Scientist: How does a nanobody grip a helical surface where greasy side chains lie among acidic ones? It has to cover the former without burying the charges unpaired. The target is a DUF3802 family protein from Bacillaceae.

Target sequence: MSGSITEAQQRFITRYSDLLKELEDVLAYVSECYIKDDTDIGDRLLRDVMAGILPYDPENMTIVSIFGDDPEALEVLGHFHDAALQAAQVEKLEDTGERMHLLHEILLACYKEWYTVVTRKKADLKTSAES

Starting nanobody: QVQLQESGGGLVQPGGSLRLSCTASESISGFIFIGWYRQISGKERELVARILLIGDPEDYSDSVKGRFTITRDNTKNTVYLQMNSLKRGDTAVYYCNALSTSDGTMGTIWGQGTQVTVSS

Structure prediction before any mutation:
């Protein structure tokens, strides 16, 4: 029973970590779109990807099962979630400069902190299963 | 629930060609990326090629650039990997993979894999 719960958490955190790594690639492509003045393409991609990531929030049952005893981790996720909410509204921004600021200074900054937390938890769950 | 089905794997001599197909059970319009990873025995899965469905940019690993070409046919919900000038080092299980938001949540989809064997 308890070993089964840990295994489910390990499977989720591994898949979620891989998902977050692919998200970084998508955000790099969004940045390329804005550099090339393909603003409509960048906006659609960013909006769609943010809509897909938003359900992994601080109240998500699986997230709470893994991180619920770590309020600092949930705060980092909260910052990333708030950044993703802003990014989902990217079409409302007026120019490319605002888009690049949102993408690099707000969203990617929060993403990097959250990704670090997630990869640390993945390593911790692996070590616990081995001991 | 979207499924990916690979076909086209098999045995081929060095220098030969194969074309892999990956067909989605539903429209691929909700996909972010679709493409191919491979797993060489004893190694971690690695990217081979993928295509972004908005704007159609292609991403290839360095080891396959110039030899492999990814294409898509939206009318068939299918992505193809044309593999030319195959080498023994290309022997692997090839997996179709997609990043999708089709069900309202971002997630990855994997096919079951198709074996490619390059041997004389």
């Amino acid at each position: 029973m308890s070993g089964s719960i840990t295994e489910a958490q390990q499977r989720f955190i591994t898949r979620y970590s891989d998902l977050l790594k692919e998200l970084e690639d998508v955000l790099a492509y969004v940045s390329e779109c804005y550099i090339k003045d393909d603003t409509d393409i960048g906006d659609r991609l960013l909006r769609d990807v943010m809509a897909g990531i938003l359900p992994y929030d601080p109240e998500n049952m699986t997230i709470v099962s893994i991180f619920g005893d770590d309020p600092e981790a949930l705060e980092v996720l909260g910052h990333f979630h708030d950044a993703a909410l802003q990014a989902a509204q990217v079409e409302k921004l007026e120019d490319t400069g605002e888009r690049m600021h949102l993408l690099h200074e707000i969203l990617l900054a929060c993403y990097k902190e959250w990704y670090t937390v997630v990869t640390r938890k993945k390593a911790d769950l692996k070590t616990s299963a081995e001991s | 629930q979207v499924q990916l089905q690979e076909s086209g794997g098999g045995l081929v001599q060095p220098g030969g060609s194969l074309r892999l197909s990956c067909t989605a059970s539903e429209s691929i319009s909700g996909f972010i990326f679709i493409g191919w990873y491979r797993q060489i025995s004893g190694k971690e899965r690695e990217l081979v090629a993928r295509i972004l469905l908005i704007g159609d940019p292609e991403d290839y690993s360095d080891s396959v650039k110039g030899r492999f070409t990814i294409t898509r046919d939206n009318t068939k919900n299918t992505v193809y990997l044309q593999m030319n000038s195959l080498k023994r080092g290309d022997t692997a299980v090839y997996y179709c993979n997609a990043l999708s938001t089709s069900d309202g949540t971002m997630g990855t989809i994997w096919g079951q894999g198709t074996q490619v064997t390059v041997s004389s």

Colleague: Every structure and outcome here is computed, and none comes from a binding measurement. Numbering is sequential along each chain, not an antibody scheme. Initially, the binder's CDR1 and CDR2 loops cover target V26, Y29, I41, L45 and V49, and binder R50 forms a salt bridge with target D25. CDR3 lies against target L19, G52 and their neighbours.

Scientist: What do I54L in CDR2 and T105P in CDR3 do together?

Colleague: The mutant underperforms the start in silico. Binder I54 rests on target I41 and L45, and binder T105 on target Y56. The mutant has no reliable pose, so its contacts are unknown. Proline may constrain the loop, but neither mutation is isolated.

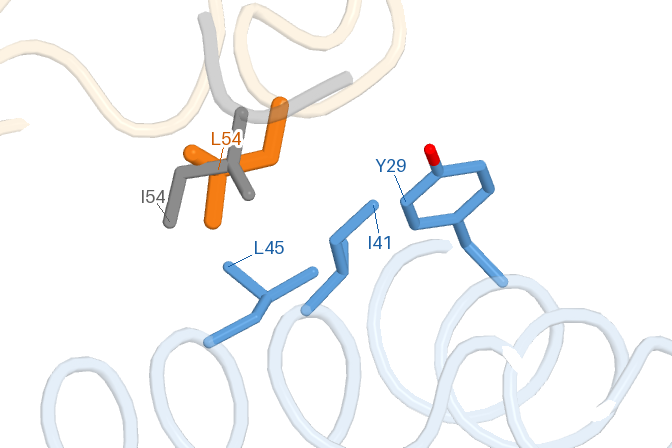
I54L near target Y29, I41 and L45, with the old side chain gray, the new one orange and target residues blue. Throughout, dashed lines are the polar contacts of just the one model drawn; the text counts only contacts that most of the models share.

Scientist: And T101S, in CDR3?

Colleague: The predicted effect is negative. Threonine only grazes target D48 and G52, yet removing its methyl leaves the binder's placement uncertain. Those contacts don't explain the loss.

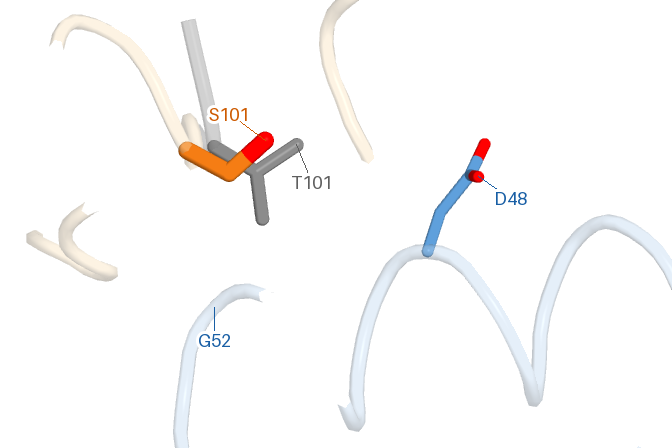
T101S overlaid on the earlier pose, beside target D48 and G52.

Scientist: What about L99K in the same loop?

Colleague: It is predicted to destabilize the complex. Leucine lies at the fringe of target L19, E22 and V26. Lysine could pair with that glutamate, but no clear pose emerges, perhaps because its charge suits the nonpolar neighbours poorly.

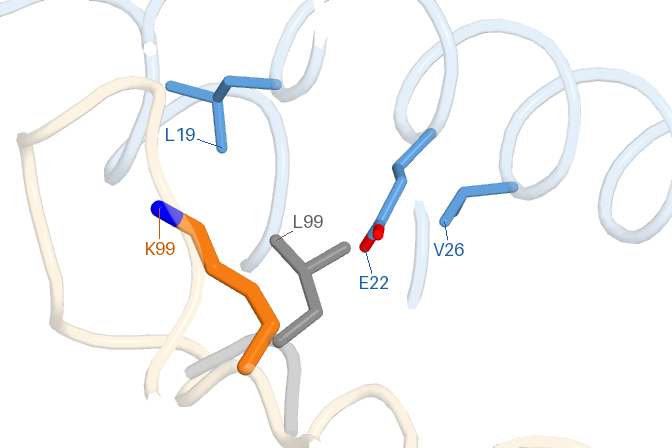
L99K on the earlier pose, with target L19, E22 and V26.

Scientist: Suppose I32L in CDR1 accompanies R50K in CDR2.

Colleague: That pair underperforms in silico. Binder I32 sits against target V26, L45 and V49, while the arginine pairs with target D25. Both mutations preserve chemical class but alter shape or reach, and the binder no longer docks convincingly.

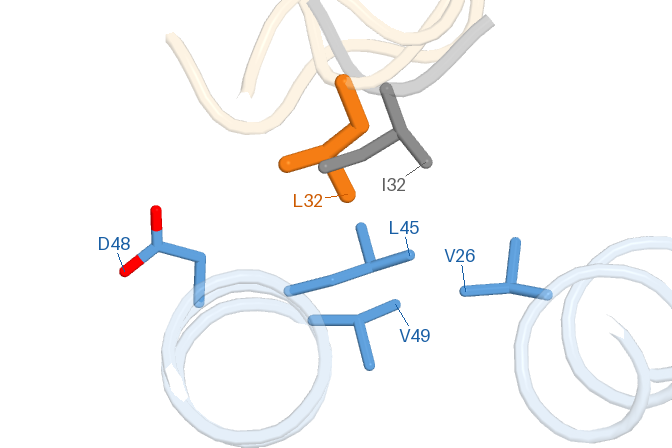
I32L among target V26, L45, D48 and V49.

Scientist: And I32L alone?

Colleague: Its predicted effect is also negative, with no dependable pose even though binder R50 remains. Moving the side chain's branch may spoil the fit against that hydrophobic patch.

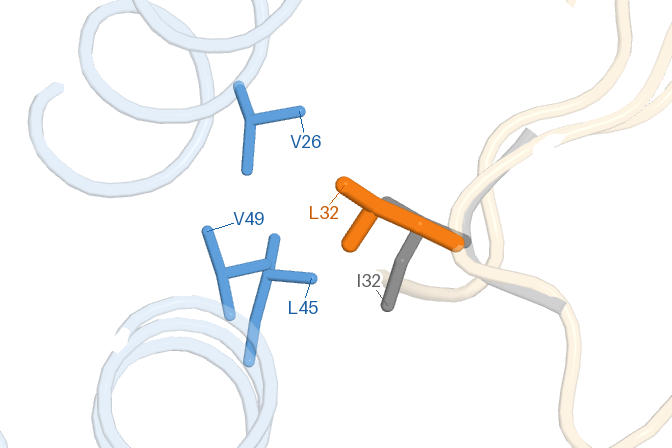
I32L on the earlier pose, facing target V26, L45 and V49.

Scientist: How does G55A in CDR2 fare?

Colleague: It is predicted to destabilize the complex. Glycine brushes target Y29 and I41, and the mutant cannot be placed reliably. The loop may need glycine's small size or backbone freedom.

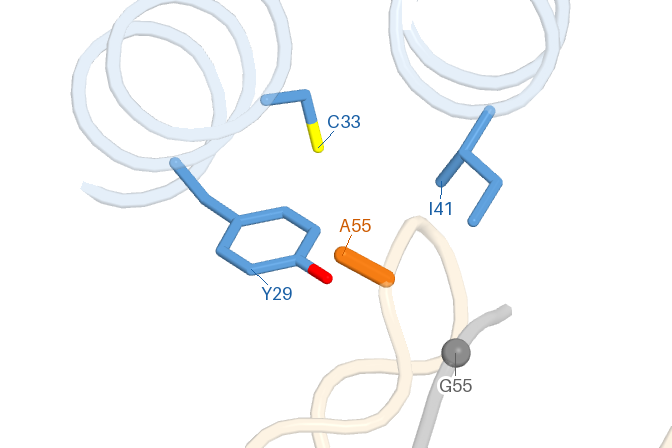
G55A superimposed on the earlier pose, near target Y29, C33 and I41.

Scientist: What happens with P57V in CDR2 plus M106V in CDR3?

Colleague: The predicted effect is negative. The proline leans on target Y29. The methionine touches target L19, L23, V49, G52 and I53, while its backbone hydrogen-bonds to target G52 and Y56. The mutant's pose is unresolved; lost rigidity or lost reach could be responsible.

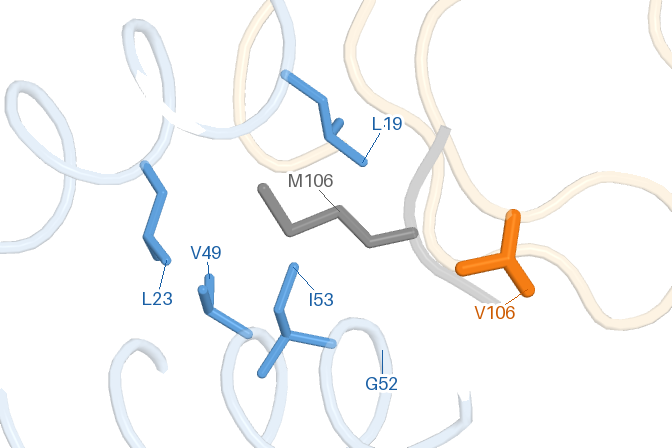
M106V on the earlier pose, amid target L19, L23, V49, G52 and I53.

Scientist: Take M106Y with T108L, both in CDR3.

Colleague: This mutant underperforms in silico and lacks a trustworthy pose. Tyrosine may be too bulky for methionine's niche, while leucine removes a hydroxyl at the edge of target L19 and E22.

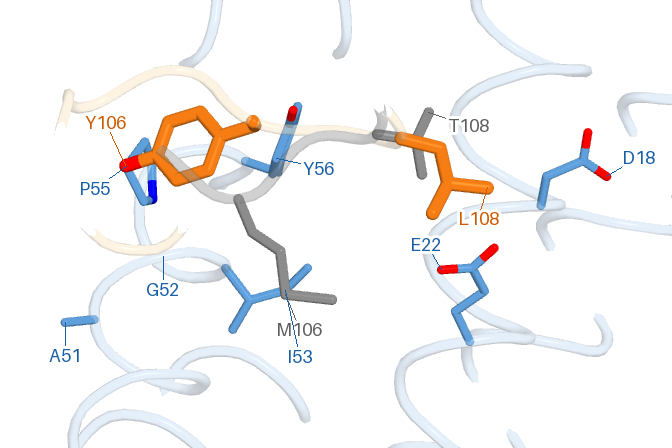
M106Y and T108L on the earlier pose, with target D18, E22, G52 and Y56.

Scientist: And M106N with its neighbour G107F?

Colleague: They are predicted to destabilize the complex. Asparagine puts a polar amide where methionine meets hydrocarbon, and phenylalanine replaces a glycine that scarcely reaches target L19. Either could explain why no firm pose appears.

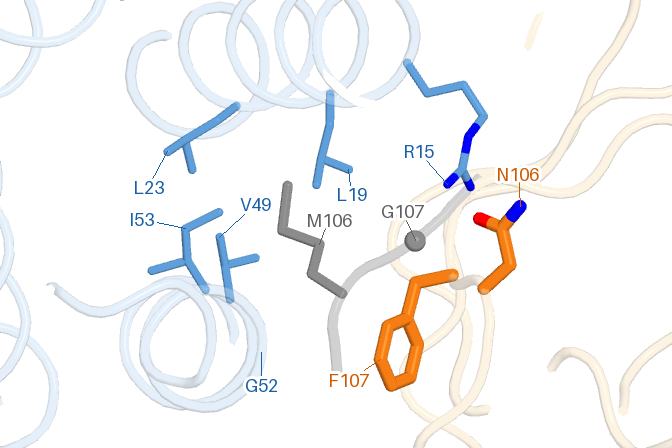
M106N and G107F on the earlier pose, around target R15, L19, V49 and G52.

Scientist: What if M106V comes with G104L, also in CDR3?

Colleague: The predicted effect is negative again, and the docking is uncertain. Binder G104 skims target A51, G52 and P55, so leucine might crowd them, but valine may equally be responsible.

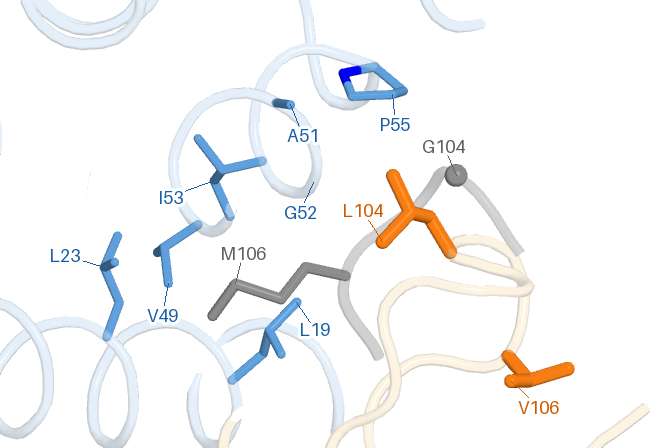
M106V and G104L on the earlier pose, by target L19, A51, G52 and P55.

Scientist: How about I32F with T105M?

Colleague: Together they are predicted to destabilize the complex. A ring replaces the isoleucine facing target V26, L45 and V49, and a longer chain replaces the threonine against target Y56. No reliable pose shows whether either fits.

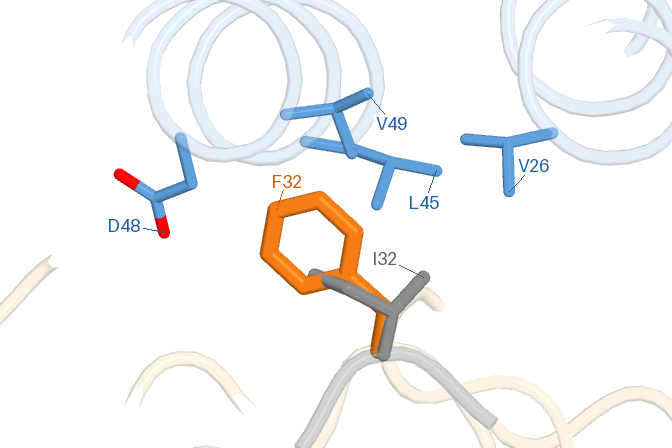
I32F on the earlier pose, beside target V26, L45, D48 and V49.

Scientist: And G104N with M106Q?

Colleague: The mutant underperforms in silico, leaving the start as the running best. Glutamine approximates methionine's length but brings polarity toward target L19 and V49, and asparagine adds bulk near target G52. With no credible pose, both explanations remain guesses.

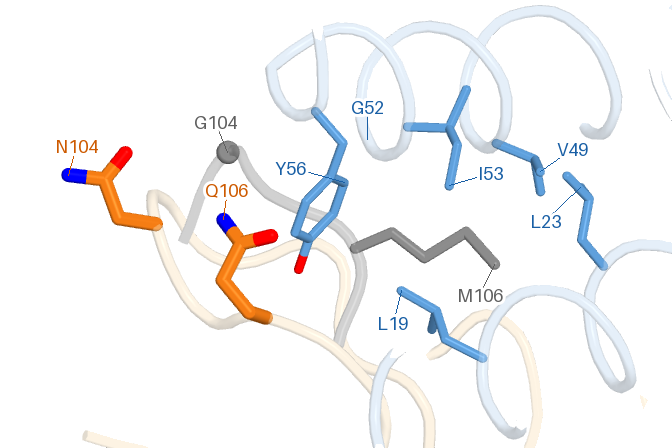
M106Q and G104N on the earlier pose, near target L19, V49, G52 and Y56.

Scientist: What about I54L with M106L?

Colleague: This mutant outperforms the start in silico and becomes the running best. Binder L54 keeps target L45 and trades I41 for R44. Binder L106 contacts target L19 and G52 and retains both backbone hydrogen bonds. Leucine may preserve the nonpolar fit, though its reduced contacts don't explain the gain, and neither mutation can take sole credit.

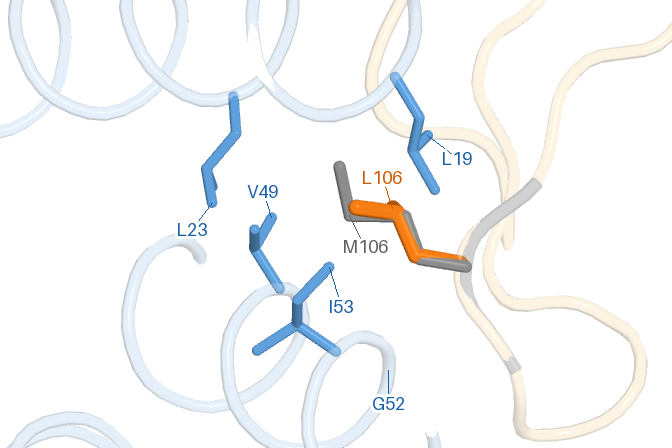
M106L amid target L19, L23, V49, G52 and I53.

Scientist: With both leucines kept, what does G55R do?

Colleague: The predicted effect is strongly negative. Glycine only brushes target I41, and arginine leaves the pose unsettled. As with alanine, a side chain here may crowd the site or strain the loop.

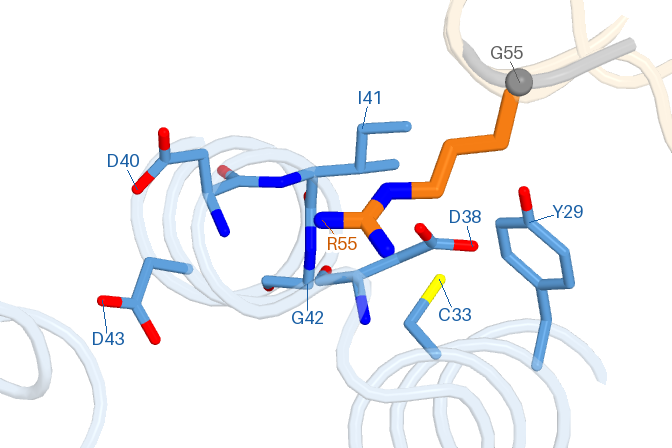
G55R on the earlier pose, near target Y29, D38, D40 and I41.

Scientist: And L52W, in CDR2?

Colleague: It is predicted to stabilize the complex greatly, and joins the running best. Leucine rests on target Y29, whereas tryptophan spans target D25, V26 and Y29, so its broad ring probably covers the helix better. Elsewhere, binder N97 and T108 gain hydrogen bonds to target E22.

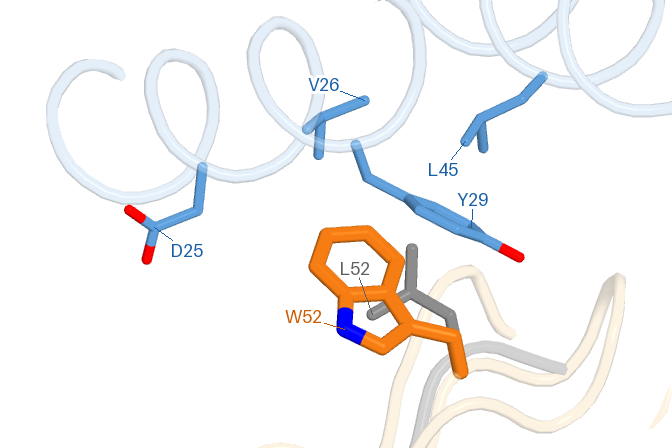
L52W with target D25, V26, Y29 and L45.

Scientist: What does I32F do alongside G107Q?

Colleague: The predicted effect is positive, and both are carried forward. Phenylalanine keeps target L45 and V49 and adds D48. Glutamine grazes target R15 and Y56 as well as L19, and binder T108 gains contact with target D18. I32F underperforms with T105M, so its partner mutation or the remodelled background may matter.

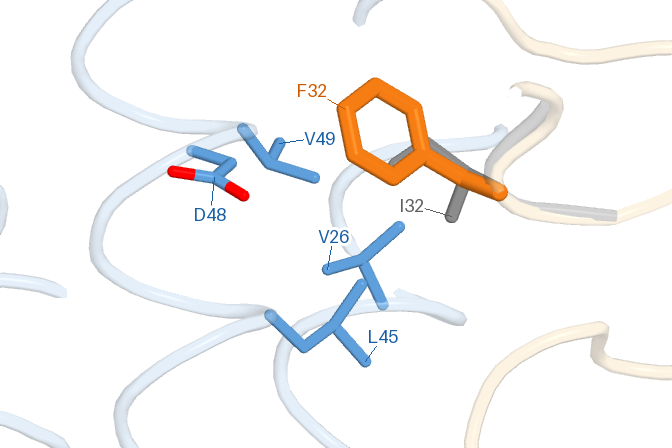
I32F facing target V26, L45, D48 and V49.

Scientist: And P57V with L106N?

Colleague: That mutant underperforms the running best in silico by a wide margin. Proline leans on target Y29 and leucine on target L19, V49 and G52; their replacements give no dependable pose. A looser CDR2 or an amide among hydrocarbons could be responsible.

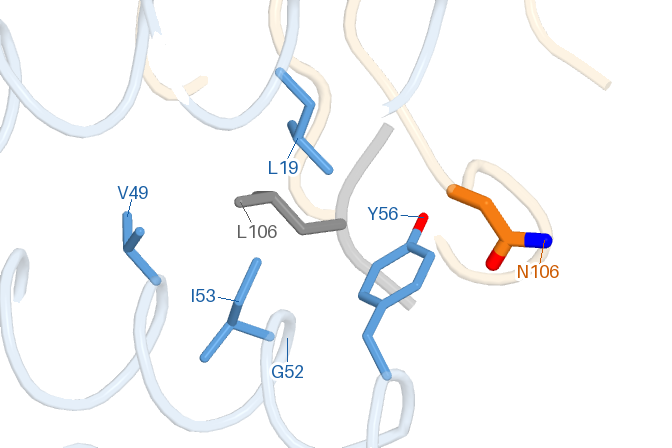
L106N on the earlier pose, among target L19, V49, G52, I53 and Y56.

Scientist: Which design is best overall?

Colleague: The one carrying I32F, L52W, I54L, M106L and G107Q. It far outperforms the start in silico, with a confidently predicted interface.

Final nanobody: QVQLQESGGGLVQPGGSLRLSCTASESISGFFFIGWYRQISGKERELVARIWLLGDPEDYSDSVKGRFTITRDNTKNTVYLQMNSLKRGDTAVYYCNALSTSDGTLQTIWGQGTQVTVSS

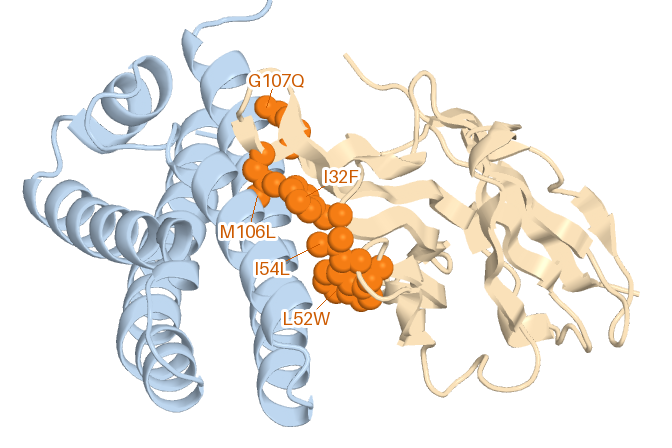
The final complex, with the target pale blue, the binder pale orange and side chains that differ from the start as orange spheres.

Scientist: So what does this target want from a binder?

Colleague: The predictions favor nonpolar coverage with polar partners for the acids. The clearest single gain is binder W52, lying across target D25, V26, Y29 and L45. Around it, binder F32 covers target L45, D48 and V49, binder L54 meets target R44 and L45, and binder P57 rests on target Y29. Binder position 106 appears to suit leucine or methionine, with its backbone bonded to target G52 and Y56. Binder R50 pairs with target D25, while binder N97 and T108 hydrogen-bond to target E22.

On the binder, the predictions disfavor alanine or arginine in place of G55, as well as I32L, L99K and T101S. Valine, tyrosine and amides at 106 also look unfavorable, though each appears only alongside another mutation.